How can a small helical protein grip a surface that mixes oily side chains with charges and exposed backbone? Covering nonpolar groups releases water, but buried polar groups need new partners, and everything has to fit. That is the problem posed by this site on an archaeal PIN domain-containing protein.

Target sequence: MSTFFIDTSVFISTIKTDNSTEACERFIRRIRNRLFDGYISPYVAGEMIHAILYSDEIRQERKPEYLHDVLDAIVSSNAEWFIPQNNDLCLFSRLRGIDNRVEDSDILHATCAKILNIPLVTIDRKLLRSQGLKKEGVEILHPTQVIEKA

Starting binder, a 64-residue minibinder: MSSLSSSEARSIRSELNSEFEEVKSEYKRLKASDDDDDDAYFKLVESLINISKTAYEQFFLFLQ

Predicted structure:
């Protein structure tokens, strides 16, 4: 059974359509159908909600609909909930120091993936291109790299 | 400087996981009932925000 930590960008792509939406939806469908095991953290949920609330591209009257979509995406994914321990802050600080072009929330997701010793799945180009994180043993994959044909 | 014991850290994590399971259960109940109760959905969003905030504070603020 393949196991993955799911970055926020993958979930957002299934809600706010972009070039990666089809690949992200196929990947999440594998998690939902339990063909893959998936992990998320509470930080993913908070980050998704923040992205909706502070989006300039979403009209205020439409935001309740998008927040409902966030709830549905999280619940229907069947992903396990992972909460890193407070003694893992040293690892977070080390990874943050290795690649300062990657956002702190993405470093946190990479930290979670490394604690669990599983790949991080993302569509964020800065994460996908991070040689520093890769050298530290964080396997970082795009959804197309892990999808199987149905 | 105080720090969390392993037992205290496991207890907080267990509580956050339980709260997440309650959010999932309540969402499924609301969806199945087909009642358009906006307040109930927004309470679930607020719960996720609070869980996320508590997890963040546990990770960053209790390591001193």
């Amino acid at each position: 059974m393949s196991t993955f930590f799911i970055d926020t960008s993958v979930f957002i792509s299934t809600i706010k359509t972009d070039n990666s939406t089809e690949a992200c939806e196929r990947f999440i469908r594998r998690i939902r159908n339990r063909l893959f095991d998936g992990y998320i953290s509470p930080y993913v949920a908070g980050e998704m909600i923040h992205a909706i609330l502070y989006s300039d591209e979403i009209r205020q009257e439409r935001k309740p609909e998008y927040l409902h979509d966030v709830l549905d995406a999280i619940v229907s994914s069947n992903a396990e909930w992972f909460i890193p321990q407070n003694n893992d802050l040293c690892l977070f600080s080390r990874l943050r120091g290795i690649d300062n072009r990657v956002e702190d929330s993405d470093i946190l997701h990479a930290t979670c993936a490394k604690i669990l010793n599983i790949p991080l799945v993302t569509i964020d180009r800065k994460l996908l291109r991070s040689q520093g994180l890769k050298k530290e043993g964080v396997e970082i994959l795009h959804p197309t790299q892990v999808i199987e044909k149905a | 400087m105080s720090s969390l014991s392993s037992s205290e850290a496991r207890s907080i994590r267990s509580e956050l996981n339980s709260e997440f399971e309650e959010v999932k259960s309540e969402y499924k109940r609301l969806k199945a009932s087909d009642d358009d109760d906006d307040d109930a959905y927004f309470k679930l969003v607020e719960s996720l925000i609070n869980i996320s905030k508590t997890a963040y504070e546990q990770f960053f603020l209790f390591l001193q």

All structures and binding effects here are computed estimates that only experiments could confirm. Every change is made in the binder, and each mutant is compared with the parent sequence, the best design up to that point.

## Mutant 1

If you tried F20W, L44W and I49W together, what would you anticipate for binding?

Prediction: A large decline. In the parent sequence, F20 on helix 1 touches target I74 and W81, while L44 and I49 on helix 2 meet target L71 and I49, respectively. The mutant has no reliable bound structure. Three tryptophans may overcrowd the interface, though none can be blamed individually.

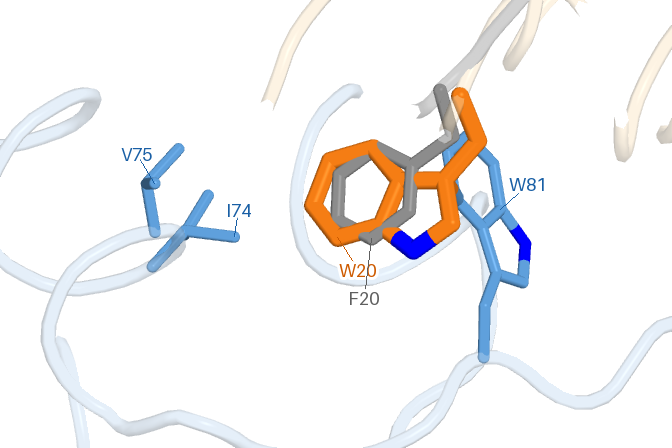
F20W near target I74, V75 and W81, with the old side chain gray, the new one orange and target residues blue. The close-ups each come from a single predicted structure, whose polar contacts are dashed; the discussion ignores those that don't recur across predictions.

## Mutant 2

Would you estimate that Y27Q, L48D and L63R improve, impair or maintain binding?

Prediction: They likely impair it severely, leaving the binder's placement uncertain. Binder Y27 normally lies against target L71, D72 and V75, hydrogen-bonding to D72. L48 touches target I49, L71 and W81, and L63 touches target L89. Removing the ring and putting charges against oily surfaces could each be costly.

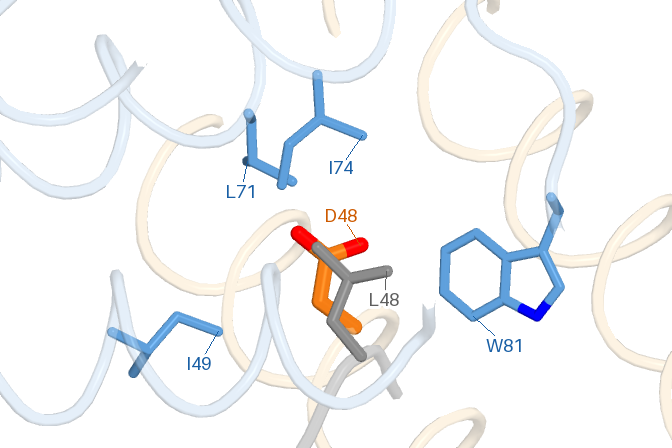
L48D, laid onto the parent's pose, near target I49, L71, I74 and W81.

## Mutant 3

Does L48F leave binding unchanged?

Prediction: No, binding goes down. The phenylalanine keeps target L71 and W81 and reaches A45 and I74, but loses target I49. Both side chains are nonpolar, so leucine's smaller, branched shape probably fits better.

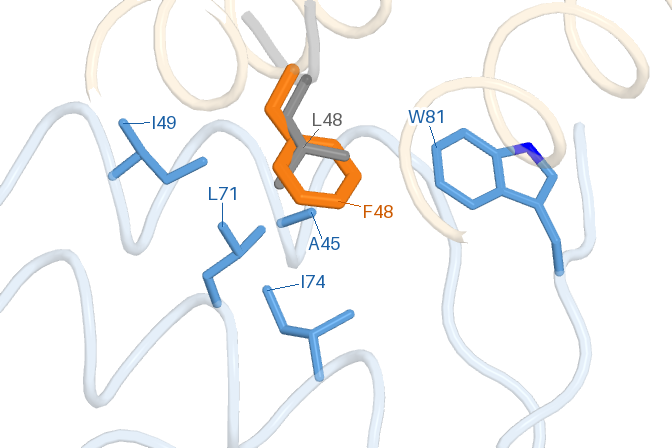
L48F among target A45, I49, L71, I74 and W81.

## Mutant 4

Would R13N outcompete the parent sequence for the target?

Prediction: Plausibly not; they look evenly matched. On helix 1, arginine rests against target I83 and Q85. Asparagine keeps the I83 contact and hydrogen-bonds to Q85, suggesting that neither length nor charge is essential here. The parent stays.

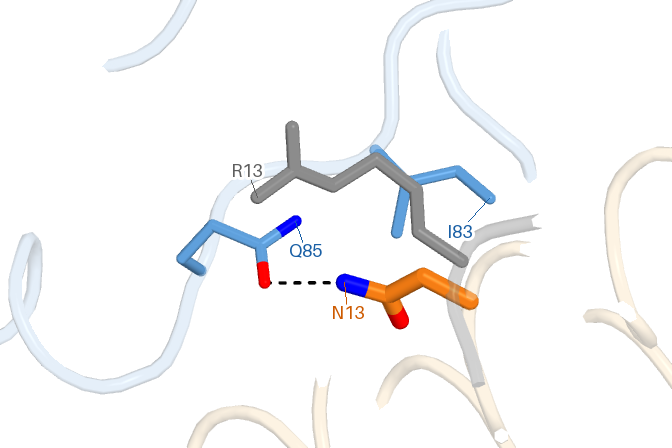
R13N beside target I83 and Q85.

## Mutant 5

Consider F59R. Does it raise, lower or preserve binding?

Prediction: It lowers binding sharply. Near the end of helix 2, F59 sits among target P84, Q85, D88, L89, F92 and L108. With arginine, no convincing complex emerges. Burying a charge in this largely nonpolar patch is probably too expensive, even with D88 nearby.

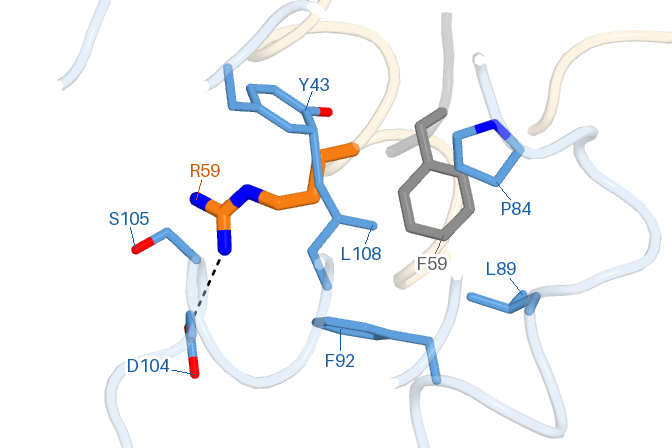
F59R near target Y43, P84, L89, F92, D104, S105 and L108.

## Mutant 6

What would you anticipate for binding with F59Q?

Prediction: A decline. Glutamine only grazes target I83, P84 and L89, where phenylalanine makes broad contact. Binder F60 also loses target L89, although F62 picks it up and L63 reaches target F92. A neutral amide seems less disruptive than arginine, but still a poor match for this oily patch.

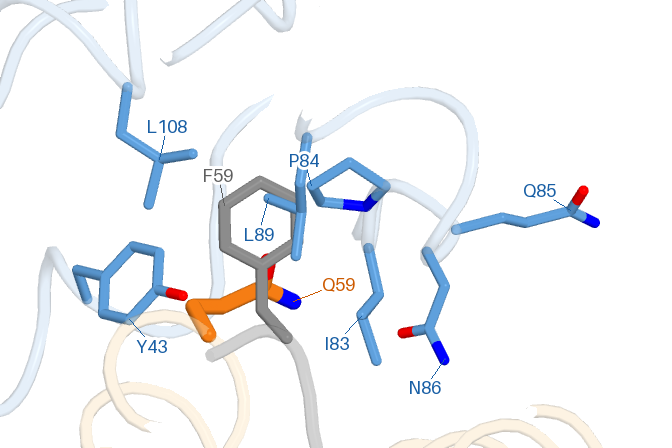
F59Q near target Y43, I83, P84, Q85, N86, L89 and L108.

## Mutant 7

Are Y27H, V45Y and F60L together likely to improve, impair or maintain binding?

Prediction: They likely impair it greatly, and no dependable pose remains. At stake are Y27's hydrogen bond to target D72, V45's fit against target I49, L67 and L71, and F60's contact with target L89 and F92. Tyrosine may be too bulky at 45, but the shorter side chains at 27 and 60 could also contribute.

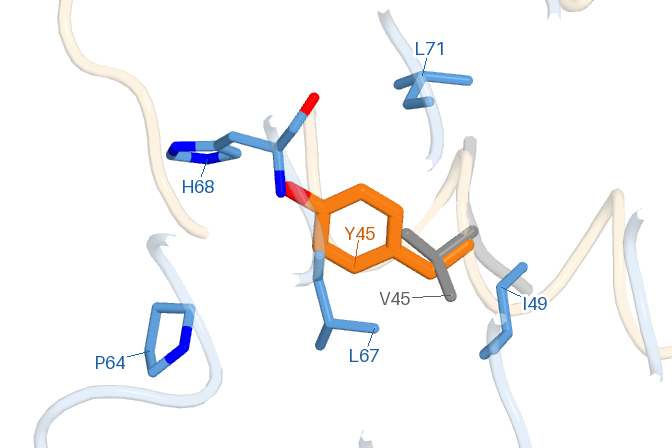
V45Y near target I49, P64, L67, H68 and L71.

## Mutant 8

Does F20M leave binding unchanged?

Prediction: Yes, essentially. Methionine keeps target W81 but gives up I74, while binder F62 gains contact with target N86. A flexible nonpolar side chain apparently does as well as a ring here. The parent is retained.

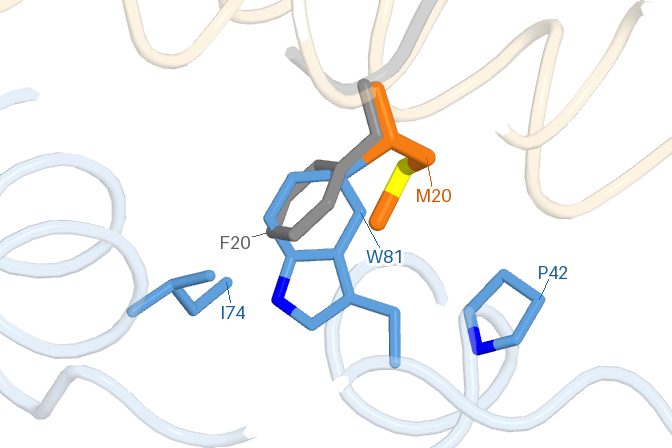
F20M near target P42, I74 and W81.

## Mutant 9

Would a mutant with N17Y and F20L outcompete the parent sequence?

Prediction: Yes, plausibly it would. On helix 1, N17 only brushes target W81 and I83. Tyrosine packs against target W81, F82 and I83 and hydrogen-bonds to the I83 backbone. L20 keeps target W81 without I74, and binder I51 loses W81. The tyrosine's fuller coverage of this loop could explain the gain, though it is not tested alone. Both changes carry forward.

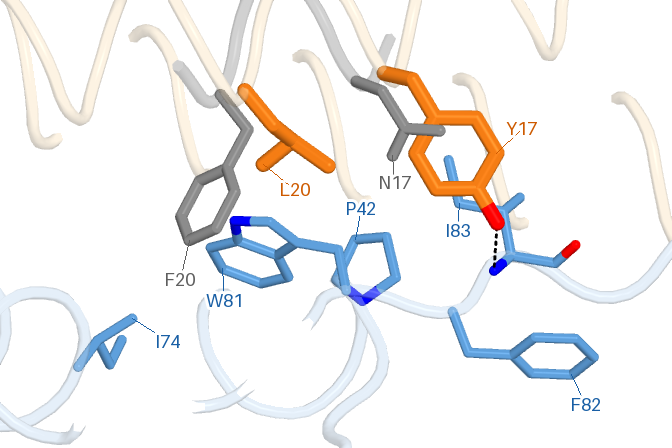
N17Y and F20L near target P42, I74, W81, F82 and I83.

## Mutant 10

Consider S52T. Does it raise, lower or preserve binding?

Prediction: It raises binding greatly. Midway along helix 2, serine hydrogen-bonds to the backbone of target P42. Threonine gives up that bond and nestles against target P42, A45 and G46, while binder L20 also reaches P42. The added methyl group probably fills a shallow hollow left by the small alanine and glycine. This mutant becomes the parent sequence.

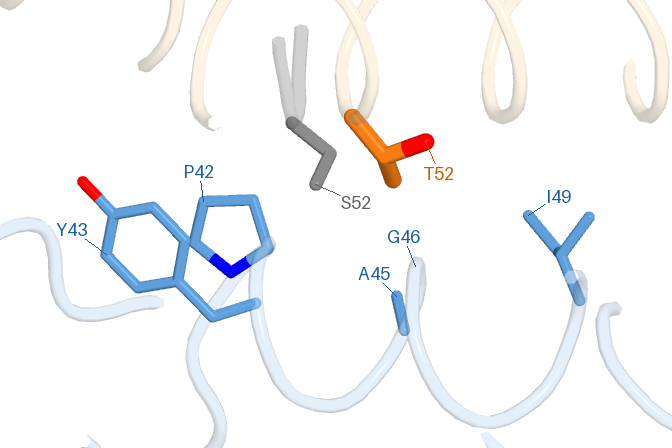
S52T near target P42, Y43, A45, G46 and I49.

## Mutant 11

If you tried K31P with F62N, what would you anticipate for binding?

Prediction: A decline. Binder K31 forms a salt bridge with target D72, and F62 rests on target N86 and L89. Neither replacement holds a lasting contact, and binder Y56 loses its hydrogen bond to the target Y43 backbone. Proline may also disturb helix 1, but these costs cannot be separated.

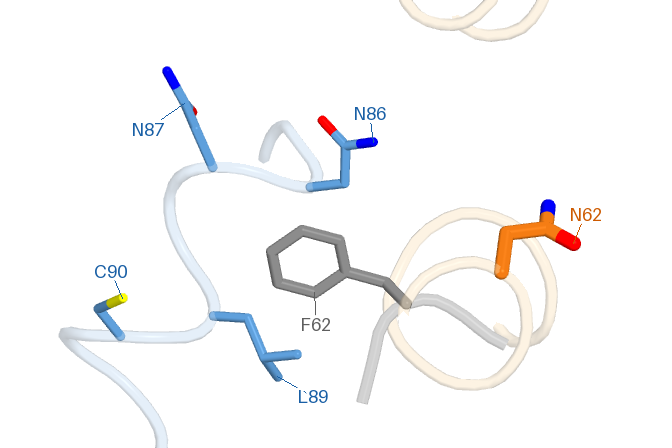
F62N near target N86, N87, L89 and C90.

## Mutant 12

Would you estimate that A9V and K24Y improve, impair or maintain binding?

Prediction: They likely impair it. On helix 1, V9 firms up a faint contact with target N86. Y24 trades lysine's salt bridge with target E80 for packing on target V75 and W81 and a hydrogen bond to the A79 backbone. Binder Y56 again loses its backbone hydrogen bond. The lost polar pairings may outweigh the new contacts.

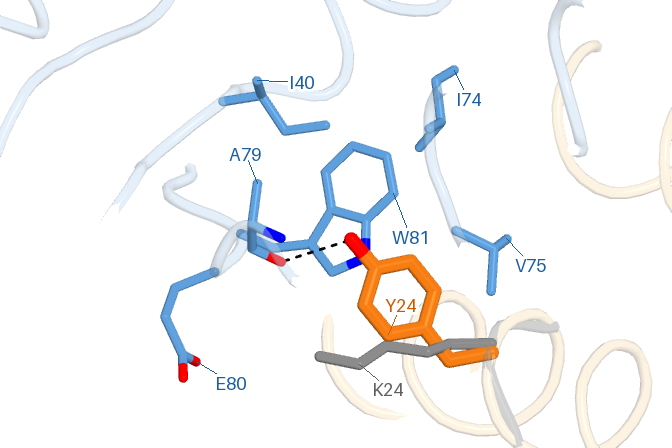
K24Y near target I40, I74, V75, A79, E80 and W81.

## Mutant 13

Do L20K, K28Y and L63A leave binding unchanged?

Prediction: No, binding goes down. K20 keeps target W81 but loses P42, bringing a charge to a nonpolar spot. On helix 1, Y28 touches target V75, as lysine does. At the tip of helix 2, A63 loses leucine's hold on target F92. Weaker nonpolar packing at 20 and 63 is a plausible cause.

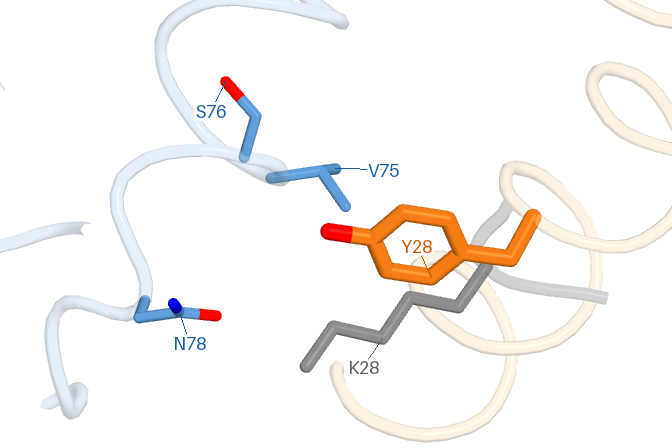
K28Y beside target V75, S76 and N78.

## Mutant 14

Would a mutant with E21W, K24S and A55F outcompete the parent sequence?

Prediction: No, plausibly it would lose by a wide margin. W21 removes a like-charge pairing with target E80 but finds no stable partner. S24 exchanges the E80 salt bridge for a hydrogen bond to target W81. F55 extends alanine's contacts with target P42 and Y43 to I83, P84 and L108. Meanwhile binder T52 stops packing on target P42 and A45, hydrogen-bonding to the P42 backbone instead. The large ring may be unseating helix 2.

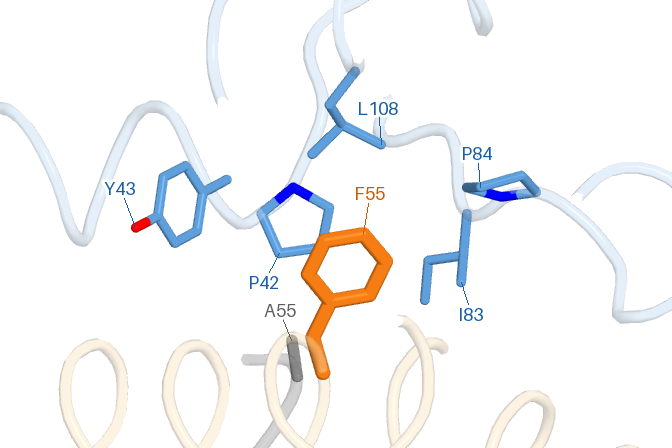
A55F among target P42, Y43, I83, P84 and L108.

## Mutant 15

Consider L20F, V23T and Y56L. Do they raise, lower or preserve binding?

Prediction: They lower it sharply. F20 keeps target W81 and swaps P42 for I74, while T23 loses valine's faint touch on target L71. L56 still meets target Y43, but loses the backbone hydrogen bond and the G46 contact. Binder T52 also slips off target A45. Loosening around helix 2 may explain the drop, though no change is isolated.

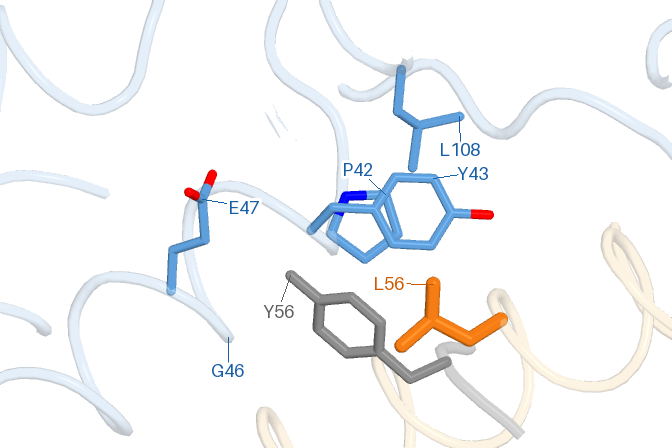
Y56L near target P42, Y43, G46, E47 and L108.

## Mutant 16

If you tried R13V, K28Y and F59L together, what would you anticipate for binding?

Prediction: An improvement. V13 stays against target I83 and Q85, without arginine's hydrogen bond to the I83 backbone. Y28 keeps target V75 and adds hydrogen bonds to its backbone and to target N78. L59 loses target L108 but retains Y43, L89 and F92, staying nonpolar where arginine and glutamine do not. Y28's bonds may help, but K28Y also appears in a weaker mutant, without them, so credit remains shared. All three changes are kept.

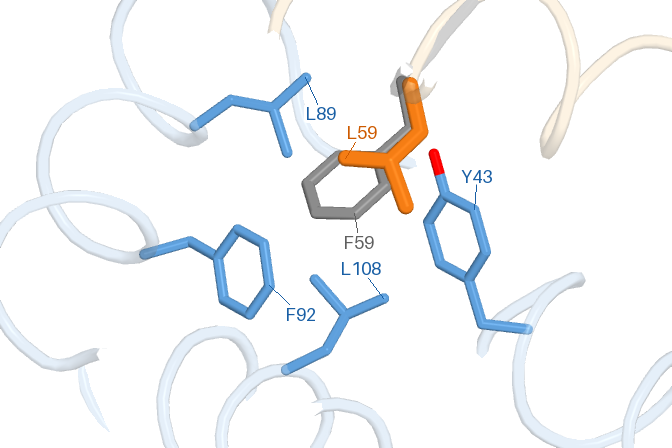
F59L among target Y43, L89, F92 and L108.

## What does this target want from a binder?

The best design combines R13V, N17Y, F20L, K28Y, S52T and F59L. It has a confidently modelled interface and is predicted to bind far better than the start.

Final sequence: MSSLSSSEARSIVSELYSELEEVKSEYYRLKASDDDDDDAYFKLVESLINITKTAYEQLFLFLQ

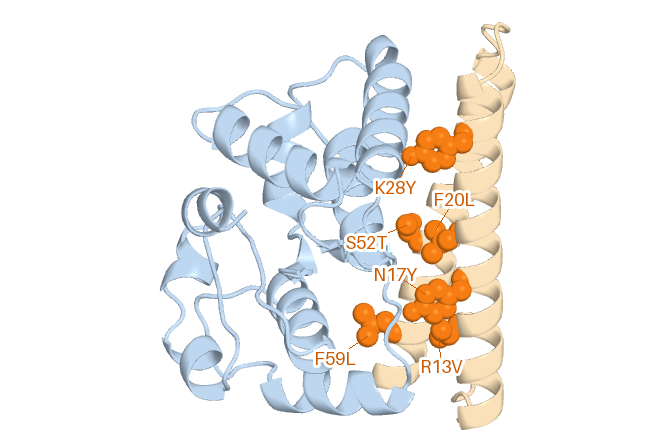
The final complex, with the target pale blue, the binder pale orange and side chains that differ from the start as orange spheres.

The predictions favor a closely fitted nonpolar core on helix 2. Threonine at 52, against target A45 and G46, gives the clearest single gain. Leucine is preferred to phenylalanine at 48, against target I49 and W81. Position 59 needs a nonpolar side chain, leucine or phenylalanine, for target L89 and F92, with binder F62 and L63 extending that coverage.

Favored designs also use tyrosines to combine packing with hydrogen bonds: binder Y17 with the target I83 backbone, Y27 with target D72, Y28 with target V75 and N78, and Y56 with the target Y43 backbone. Position 13 appears tolerant, and position 20 accepts several nonpolar shapes against target W81.

The predictions argue against polar or charged side chains at 59. With less certainty, since the changes come in groups, they also discourage charges at 20 and 48, bulky rings at 44, 45, 49 and 55, and giving up Y27 or Y56. Extra contacts are not enough if they come at the expense of fit elsewhere.